Target, the MATH domain-containing protein of Caenorhabditis remanei: MYDTTLVVRKCEEFLLEKSKKSLKKKLQMSMKYHLEDLKKQCRNKIKSVADIKSVLSGDIHDLDPSITTQFLEIALSIQ

Starting nanobody binder, numbered sequentially: EVQLVESGGGLVQAGGSLRLSCVASGIIPSNSLLAWYRQPPGNERDWVATIGNELSLYADSVKGRFTVSRDNAKNTLYLQMNSLEPEDTATYYCWDKRNNIWGQGTLVTVSS

Computed backbone of the complex, before any changes:
């Protein structure tokens, strides 16, 4: 009998290591399924305004508030 | 009072690498925004990179070549600069947003 936690962890490991899914899709899955390691990996790949644009689907609320808040903080800090 | 001191600048050949350090004299909270700026000779100061709790963002000109990081236990901000180009020649400054404090700068010269 498989432990549900173990199955979820194995899916996350695949997404972290092998999946060719887009950053947008991986971030969406990390938030929907509460995959904290995948979420951290996705956050580490957001490096520029272009990266933020690539993960938006037309509604800023599709992104994790922690990401959008910090992006705004950094953008407003640039001199 | 917090002071910031940059180090690690110098002369390097194009294609080379340097690692800059910025050491704070006091405690910088882990949630503070810390940044690198650079001022090329005869030009305005330009944003390079900023690191916060959740994100590190980079200017387009350095994305993929430079990496900002921090060691909160050492109150130190780092900038790893790879694949350096002559256009990267500048005085590099670190900045602490919370206290609005700048370092004195460290000169990086990239020769062809």
């Amino acid at each position: 009998m498989y432990d549900t936690t173990l199955v979820v962890r194995k899916c996350e490991e695949f997404l972290l290591e092998k999946s060719k899914k887009s950053l947008k899709k991986k971030l969406q899955m990390s938030m929907k399924y509460h995959l904290e390691d995948l979420k951290k990996q996705c956050r580490n790949k957001i490096k520029s305004v272009a990266d933020i644009k690539s993960v938006l689907s037309g509604d800023i609320h599709d992104l994790d508030p922690s990401i959008t808040t910090q992006f705004l903080e950094i953008a407003l800090s640039i001199q | 009072e917090v002071q910031l001191v940059e180090s690690g600048g110098g002369l390097v050949q194009a294609g080379g690498s340097l690692r800059l350090s910025c050491v704070a004299s006091g405690i910088i909270p882990s949630n503070s925004l810390l940044a690198w700026y650079r001022q090329p000779p005869g030009n305005e100061r330009d944003w390079v990179a900023t690191i916060g709790n959740e994100l590190s963002l980079y200017a387009d000109s350095v994305k993929g070549r430079f990496t900002v990081s921090r060691d909160n236990a050492k109150n130190t901000l780092y900038l790893q600069m790879n694949s350096l180009e002559p256009e990267d020649t500048a005085t590099y400054y670190c900045w602490d947003k919370r206290n609005n404090i700048w370092g004195q700068g460290t000169l990086v010269t990239v020769s062809s």

All structures and binding outcomes here are computed, not measured.

## Candidate 1

How does S56Q+L57I alter the way the binder recognises the target?

Prediction: Recognition improves, and this becomes the baseline. In CDR2, Q56 hydrogen-bonds to target K47, which serine only grazed. I57 keeps leucine's contacts with target I46, K47, S48 and I74 but trades F71 for V49 and I52. Binder L55 gains target I74, while binder N53 loses its backbone hydrogen bond to Q70. Either glutamine's reach or isoleucine's shape could explain the gain.

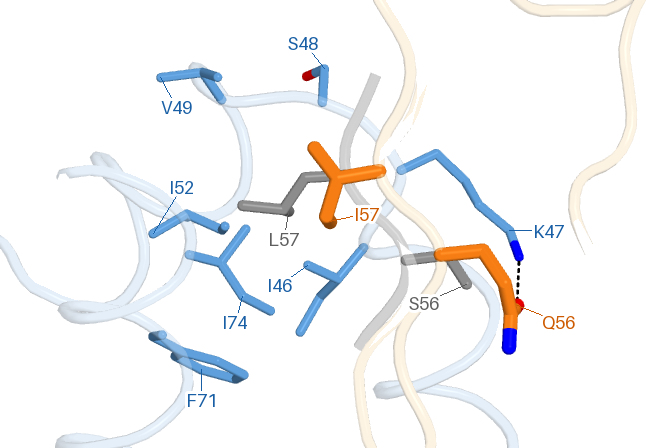
L57I and S56Q (old side chains gray, new orange) near target K47, V49, I52 and F71 (blue). The close-ups each come from a single predicted structure, whose polar contacts are dashed; the text counts only contacts that most of the models share.

## Candidate 2

Does N53D+L55I+I57T make the binder–target association less stable?

Prediction: Yes, association becomes less stable, and the binder docks differently. D53 forms a salt bridge with target K32 and a backbone hydrogen bond to Y33. Binder residues 55 and 57 leave the patch around target I46 and I74: I55 meets C11, F14, L15 and M29, and T57 only F14. Polar threonine may suit the original hydrophobic patch poorly, though no mutation is isolated.

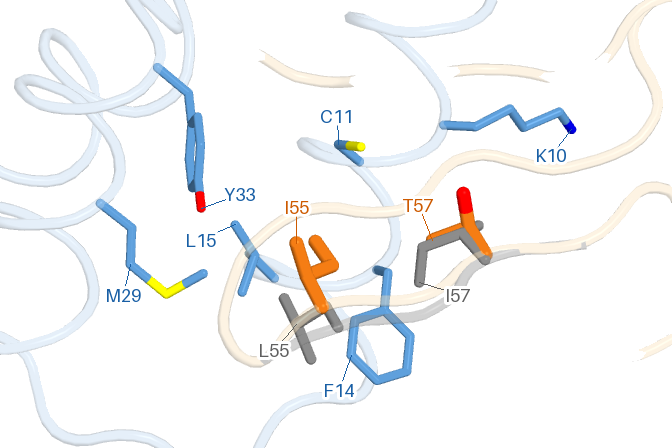
L55I and I57T near target C11, F14, L15 and M29, with the old binder overlaid on the new pose.

## Candidate 3

Can I order L33T+G52S+L55F without worrying about losing binding?

Prediction: Yes, binding should improve, and all three mutations join the baseline. In CDR1, T33 replaces leucine's packing against target E73 and I74 with a hydrogen bond to E73. Where glycine offered little, S52 hydrogen-bonds to target Q70 and touches I74. The larger F55 keeps target I46, Q70, F71 and I74 and adds R43 and I67. Binder Y37 and T50 also gain hydrogen bonds to target S77. Better polar pairing and fuller packing may both contribute.

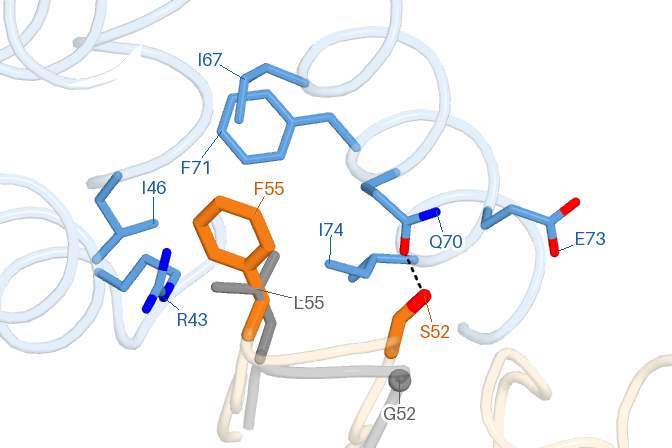
L55F and G52S near target R43, I67, Q70, F71 and I74.

## Candidate 4

What does T33S+T50H+Y58G do to recognition of the target?

Prediction: Recognition worsens sharply, with no reliable complex modelled. In the baseline, T33 and T50 hydrogen-bond to target E73 and S77 respectively, and Y58 lies against target K47. Histidine may crowd position 50, while glycine removes a ring and loosens the backbone, but their effects cannot be separated.

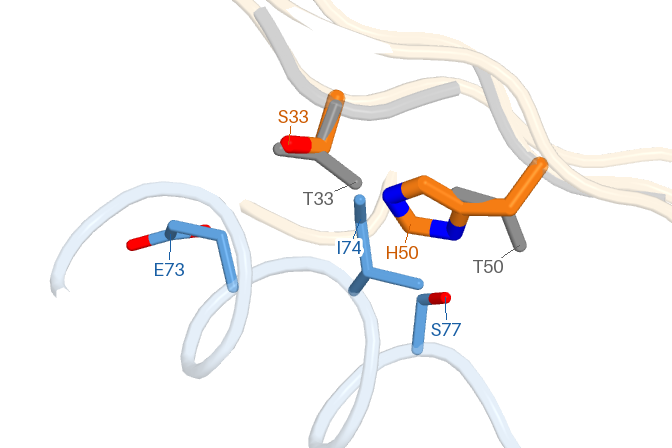
T50H and T33S overlaid on the baseline pose, near target E73, I74 and S77.

## Candidate 5

Does S52Q+E54G+F55L destabilise the association?

Prediction: Yes, greatly, and no dependable binding position emerges. Glycine cannot keep binder E54's salt bridge with target R43, leucine offers less surface than F55, and glutamine may not fit where S52 meets target Q70 and I74. Any of these could contribute.

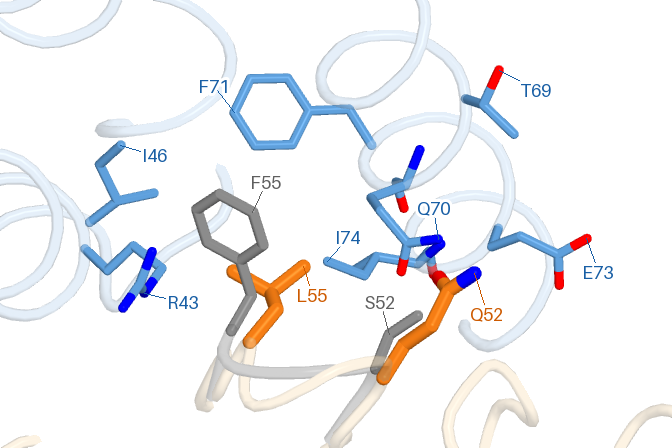
F55L and S52Q overlaid on the baseline pose, near target R43, Q70, F71 and I74.

## Candidate 6

Can I order Y58F and expect to keep binding?

Prediction: Yes, binding should hold steady, though the baseline keeps Y58. Phenylalanine preserves both the packing against target K47 and the hydrogen bond between their backbones, so the tyrosine hydroxyl appears dispensable.

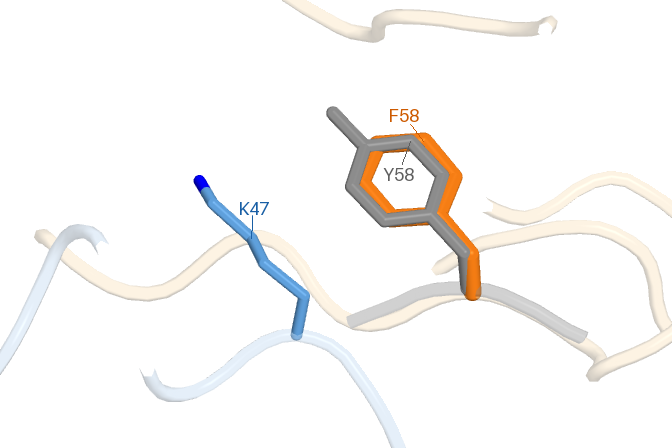
Y58F beside target K47.

## Candidate 7

How does F55Y change recognition of the target?

Prediction: Recognition becomes much worse, and the binder cannot be placed confidently. Binder F55 sits among target I46, I67, F71 and I74, also touching R43 and Q70. An added hydroxyl probably lacks room or a hydrogen-bond partner in this largely hydrophobic site.

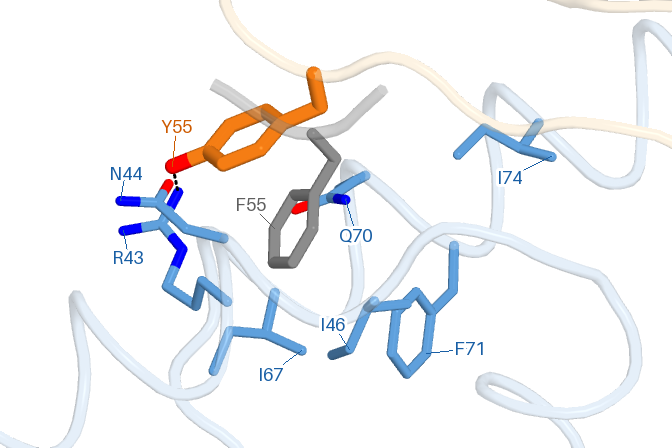
F55Y near target R43, I46, I67 and F71.

## Candidate 8

Is the association less stable with Y58L?

Prediction: Yes, far less stable, with no convincing docked structure. Binder Y58 rests against target K47 and bonds to its backbone. Leucine could in principle keep that bond, so the loss suggests that a flat ring supports the lysine contact better than a branched side chain.

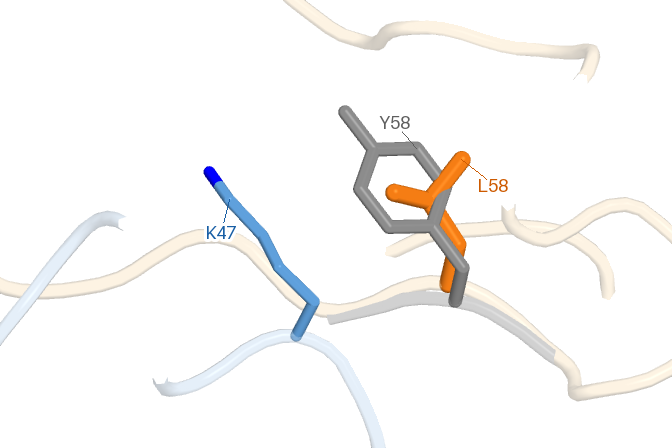
Y58L overlaid on the baseline pose, beside target K47.

## Candidate 9

Can I order I57M without risking binding?

Prediction: No, binding likely drops steeply, and the bound arrangement is uncertain. Binder I57 nestles against target I46, K47, S48, I52 and I74. Methionine is also hydrophobic but longer and more flexible, which suggests that shape matters here as well as hydrophobicity.

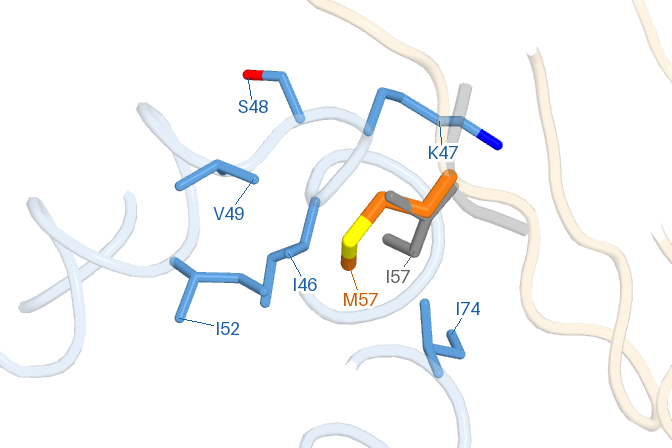
I57M near target I46, V49, I52 and I74.

## Candidate 10

How does T33F+I57K+Y58F affect recognition?

Prediction: Recognition worsens greatly, leaving no trustworthy model of the complex. F33 cannot make threonine's hydrogen bond to target E73, and K57 would bring a charge among the target's isoleucines. Y58F is tolerated alone, so suspicion falls on the other two mutations.

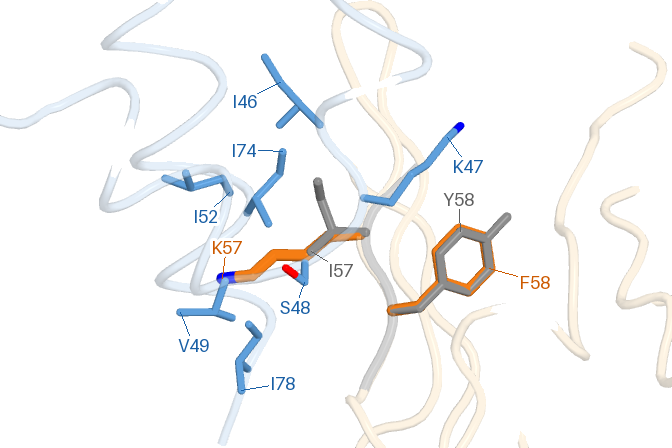
I57K and Y58F overlaid on the baseline pose, near target I46, K47, I52 and I74.

## Candidate 11

Does T50N+S52L+F55W make the association less stable?

Prediction: Yes, much less stable, with no clear binding mode. N50 changes the group that bonds to target S77, L52 removes the hydroxyl that bonds to target Q70, and W55 may overfill phenylalanine's site. All three side chains grow, so crowding is plausible, but no single cause is established.

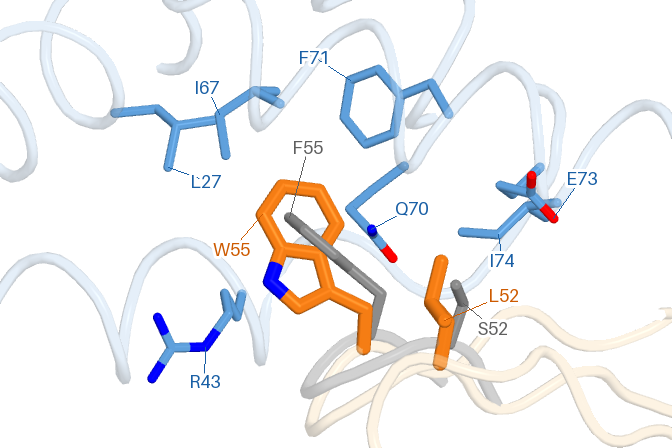
F55W and S52L overlaid on the baseline pose, near target I67, Q70, F71 and I74.

## Candidate 12

Can I order Y58D without worrying about losing binding?

Prediction: No, binding likely drops. D58 keeps the backbone bond to target K47 but loses the packing, and forms no salt bridge despite its opposite charge. Binder S52 also loses its hydrogen bond to target Q70, F55 its contact with I74, and K63 its salt bridge with D51. The ring again seems important, although the contacts do not explain why aspartate costs less than leucine.

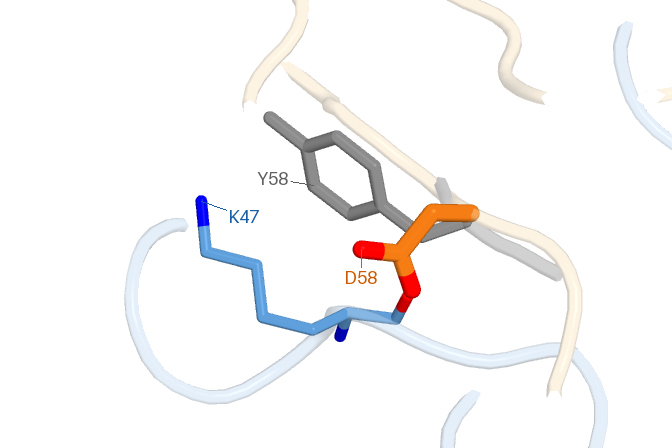
Y58D beside target K47.

## Candidate 13

How does T50F alter recognition of the target?

Prediction: Recognition deteriorates badly, and no reliable placement is found. Binder T50 touches target I74 and S77 and hydrogen-bonds to the latter. Phenylalanine removes that hydroxyl and is probably too bulky so close to the target helix.

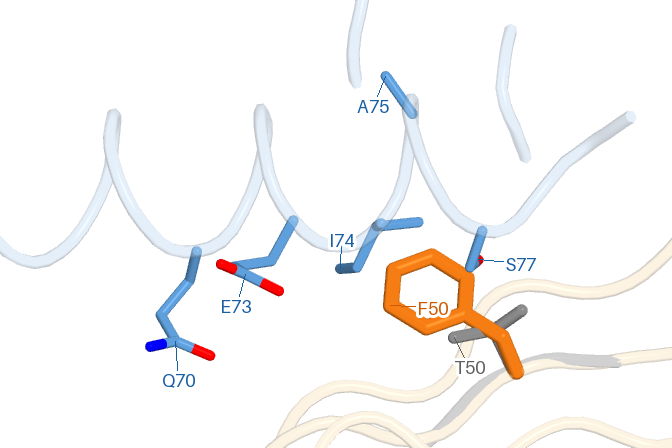
T50F overlaid on the baseline pose, near target E73, I74 and S77.

## Candidate 14

Does F55L+I57V weaken the association?

Prediction: Yes, association becomes less stable, though the binder stays at the same site. L55 loses target Q70 and V57 loses target I46, while their other contacts persist. Both remain hydrophobic but are smaller, so together they probably fill the surface less completely.

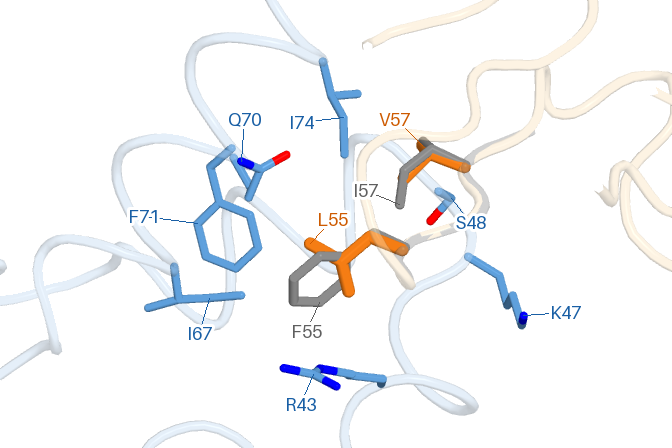
F55L and I57V near target K47, Q70, F71 and I74.

## Candidate 15

Can I order N53T and expect to keep binding?

Prediction: Yes, binding should improve, and T53 enters the baseline. Where asparagine simply lay against target Q70, T53 makes a backbone hydrogen bond to it. Binder S52 and E54 gain packing against Q70, and E54 adds a backbone bond too. Binder F55 loses target I74, and binder K97 its salt bridge with E73. Branched threonine may help by settling the loop around Q70.

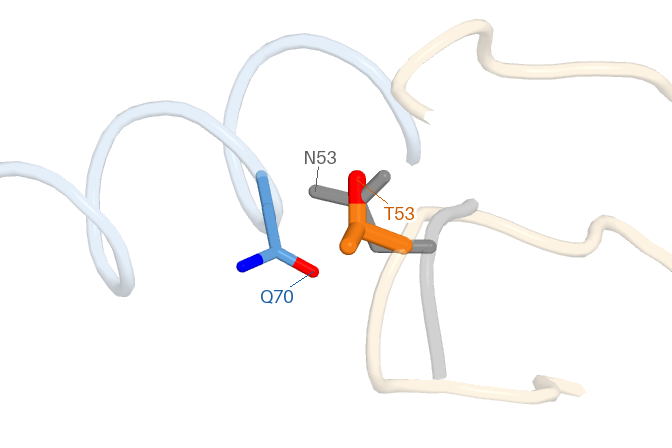
N53T beside target Q70.

## Candidate 16

What does N31S+T50S+E54D do to recognition?

Prediction: Recognition is essentially unchanged, and the baseline stands. Binder residue 31 only skims target E73 either way. S50 gives up packing against target I74 and S77 but retains the S77 hydrogen bond. D54 preserves the salt bridge to target R43 and the bonds to Q70. Keeping these polar links may explain the tolerance.

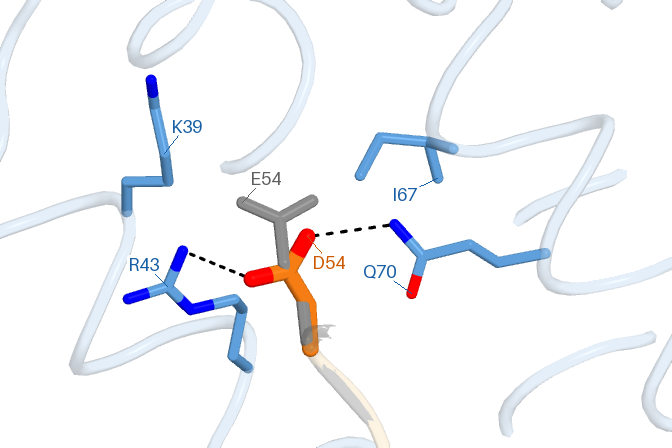
E54D near target K39, R43, I67 and Q70.

## What this target wants

The best design carries L33T+G52S+N53T+L55F+S56Q+L57I: EVQLVESGGGLVQAGGSLRLSCVASGIIPSNSTLAWYRQPPGNERDWVATISTEFQIYADSVKGRFTVSRDNAKNTLYLQMNSLEPEDTATYYCWDKRNNIWGQGTLVTVSS

It is predicted to bind far better than the starting nanobody, with moderate confidence in the modelled interface.

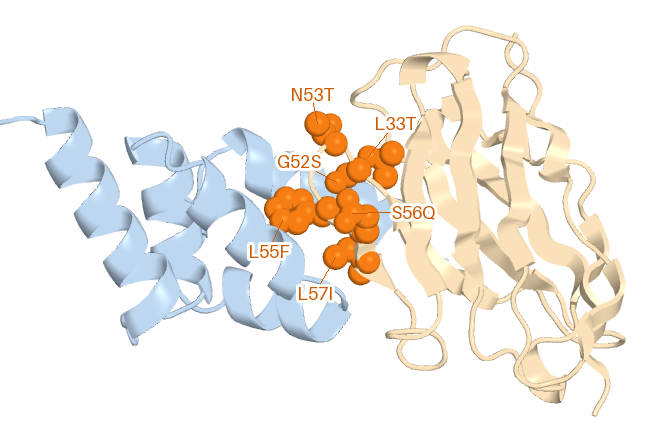
The final complex, with the target pale blue, the binder pale orange and the mutated side chains as orange spheres.

The predictions favor an interface carried by the binder's CDR2. Phenylalanine at 55 fits against target I46, I67 and F71, isoleucine at 57 against I46, I52 and I74, and tyrosine or phenylalanine at 58 along K47.

Around this core, they favor small hydroxyl-bearing binder residues: T33 facing target E73, threonine or serine at 50 facing S77, and S52 and T53 beside Q70. An acidic residue at binder position 54 pairs with target R43, and binder Q56 bonds to K47, though most of these polar choices are tested only in combination. Framework Y37, W47 and K63 and CDR3 W95, K97 and R98 complete the binder's modelled contacts.

The predictions argue against tyrosine at binder position 55, methionine at 57, shrinking 55 and 57 together, a bulky ring at 50, and losing the aromatic ring at 58.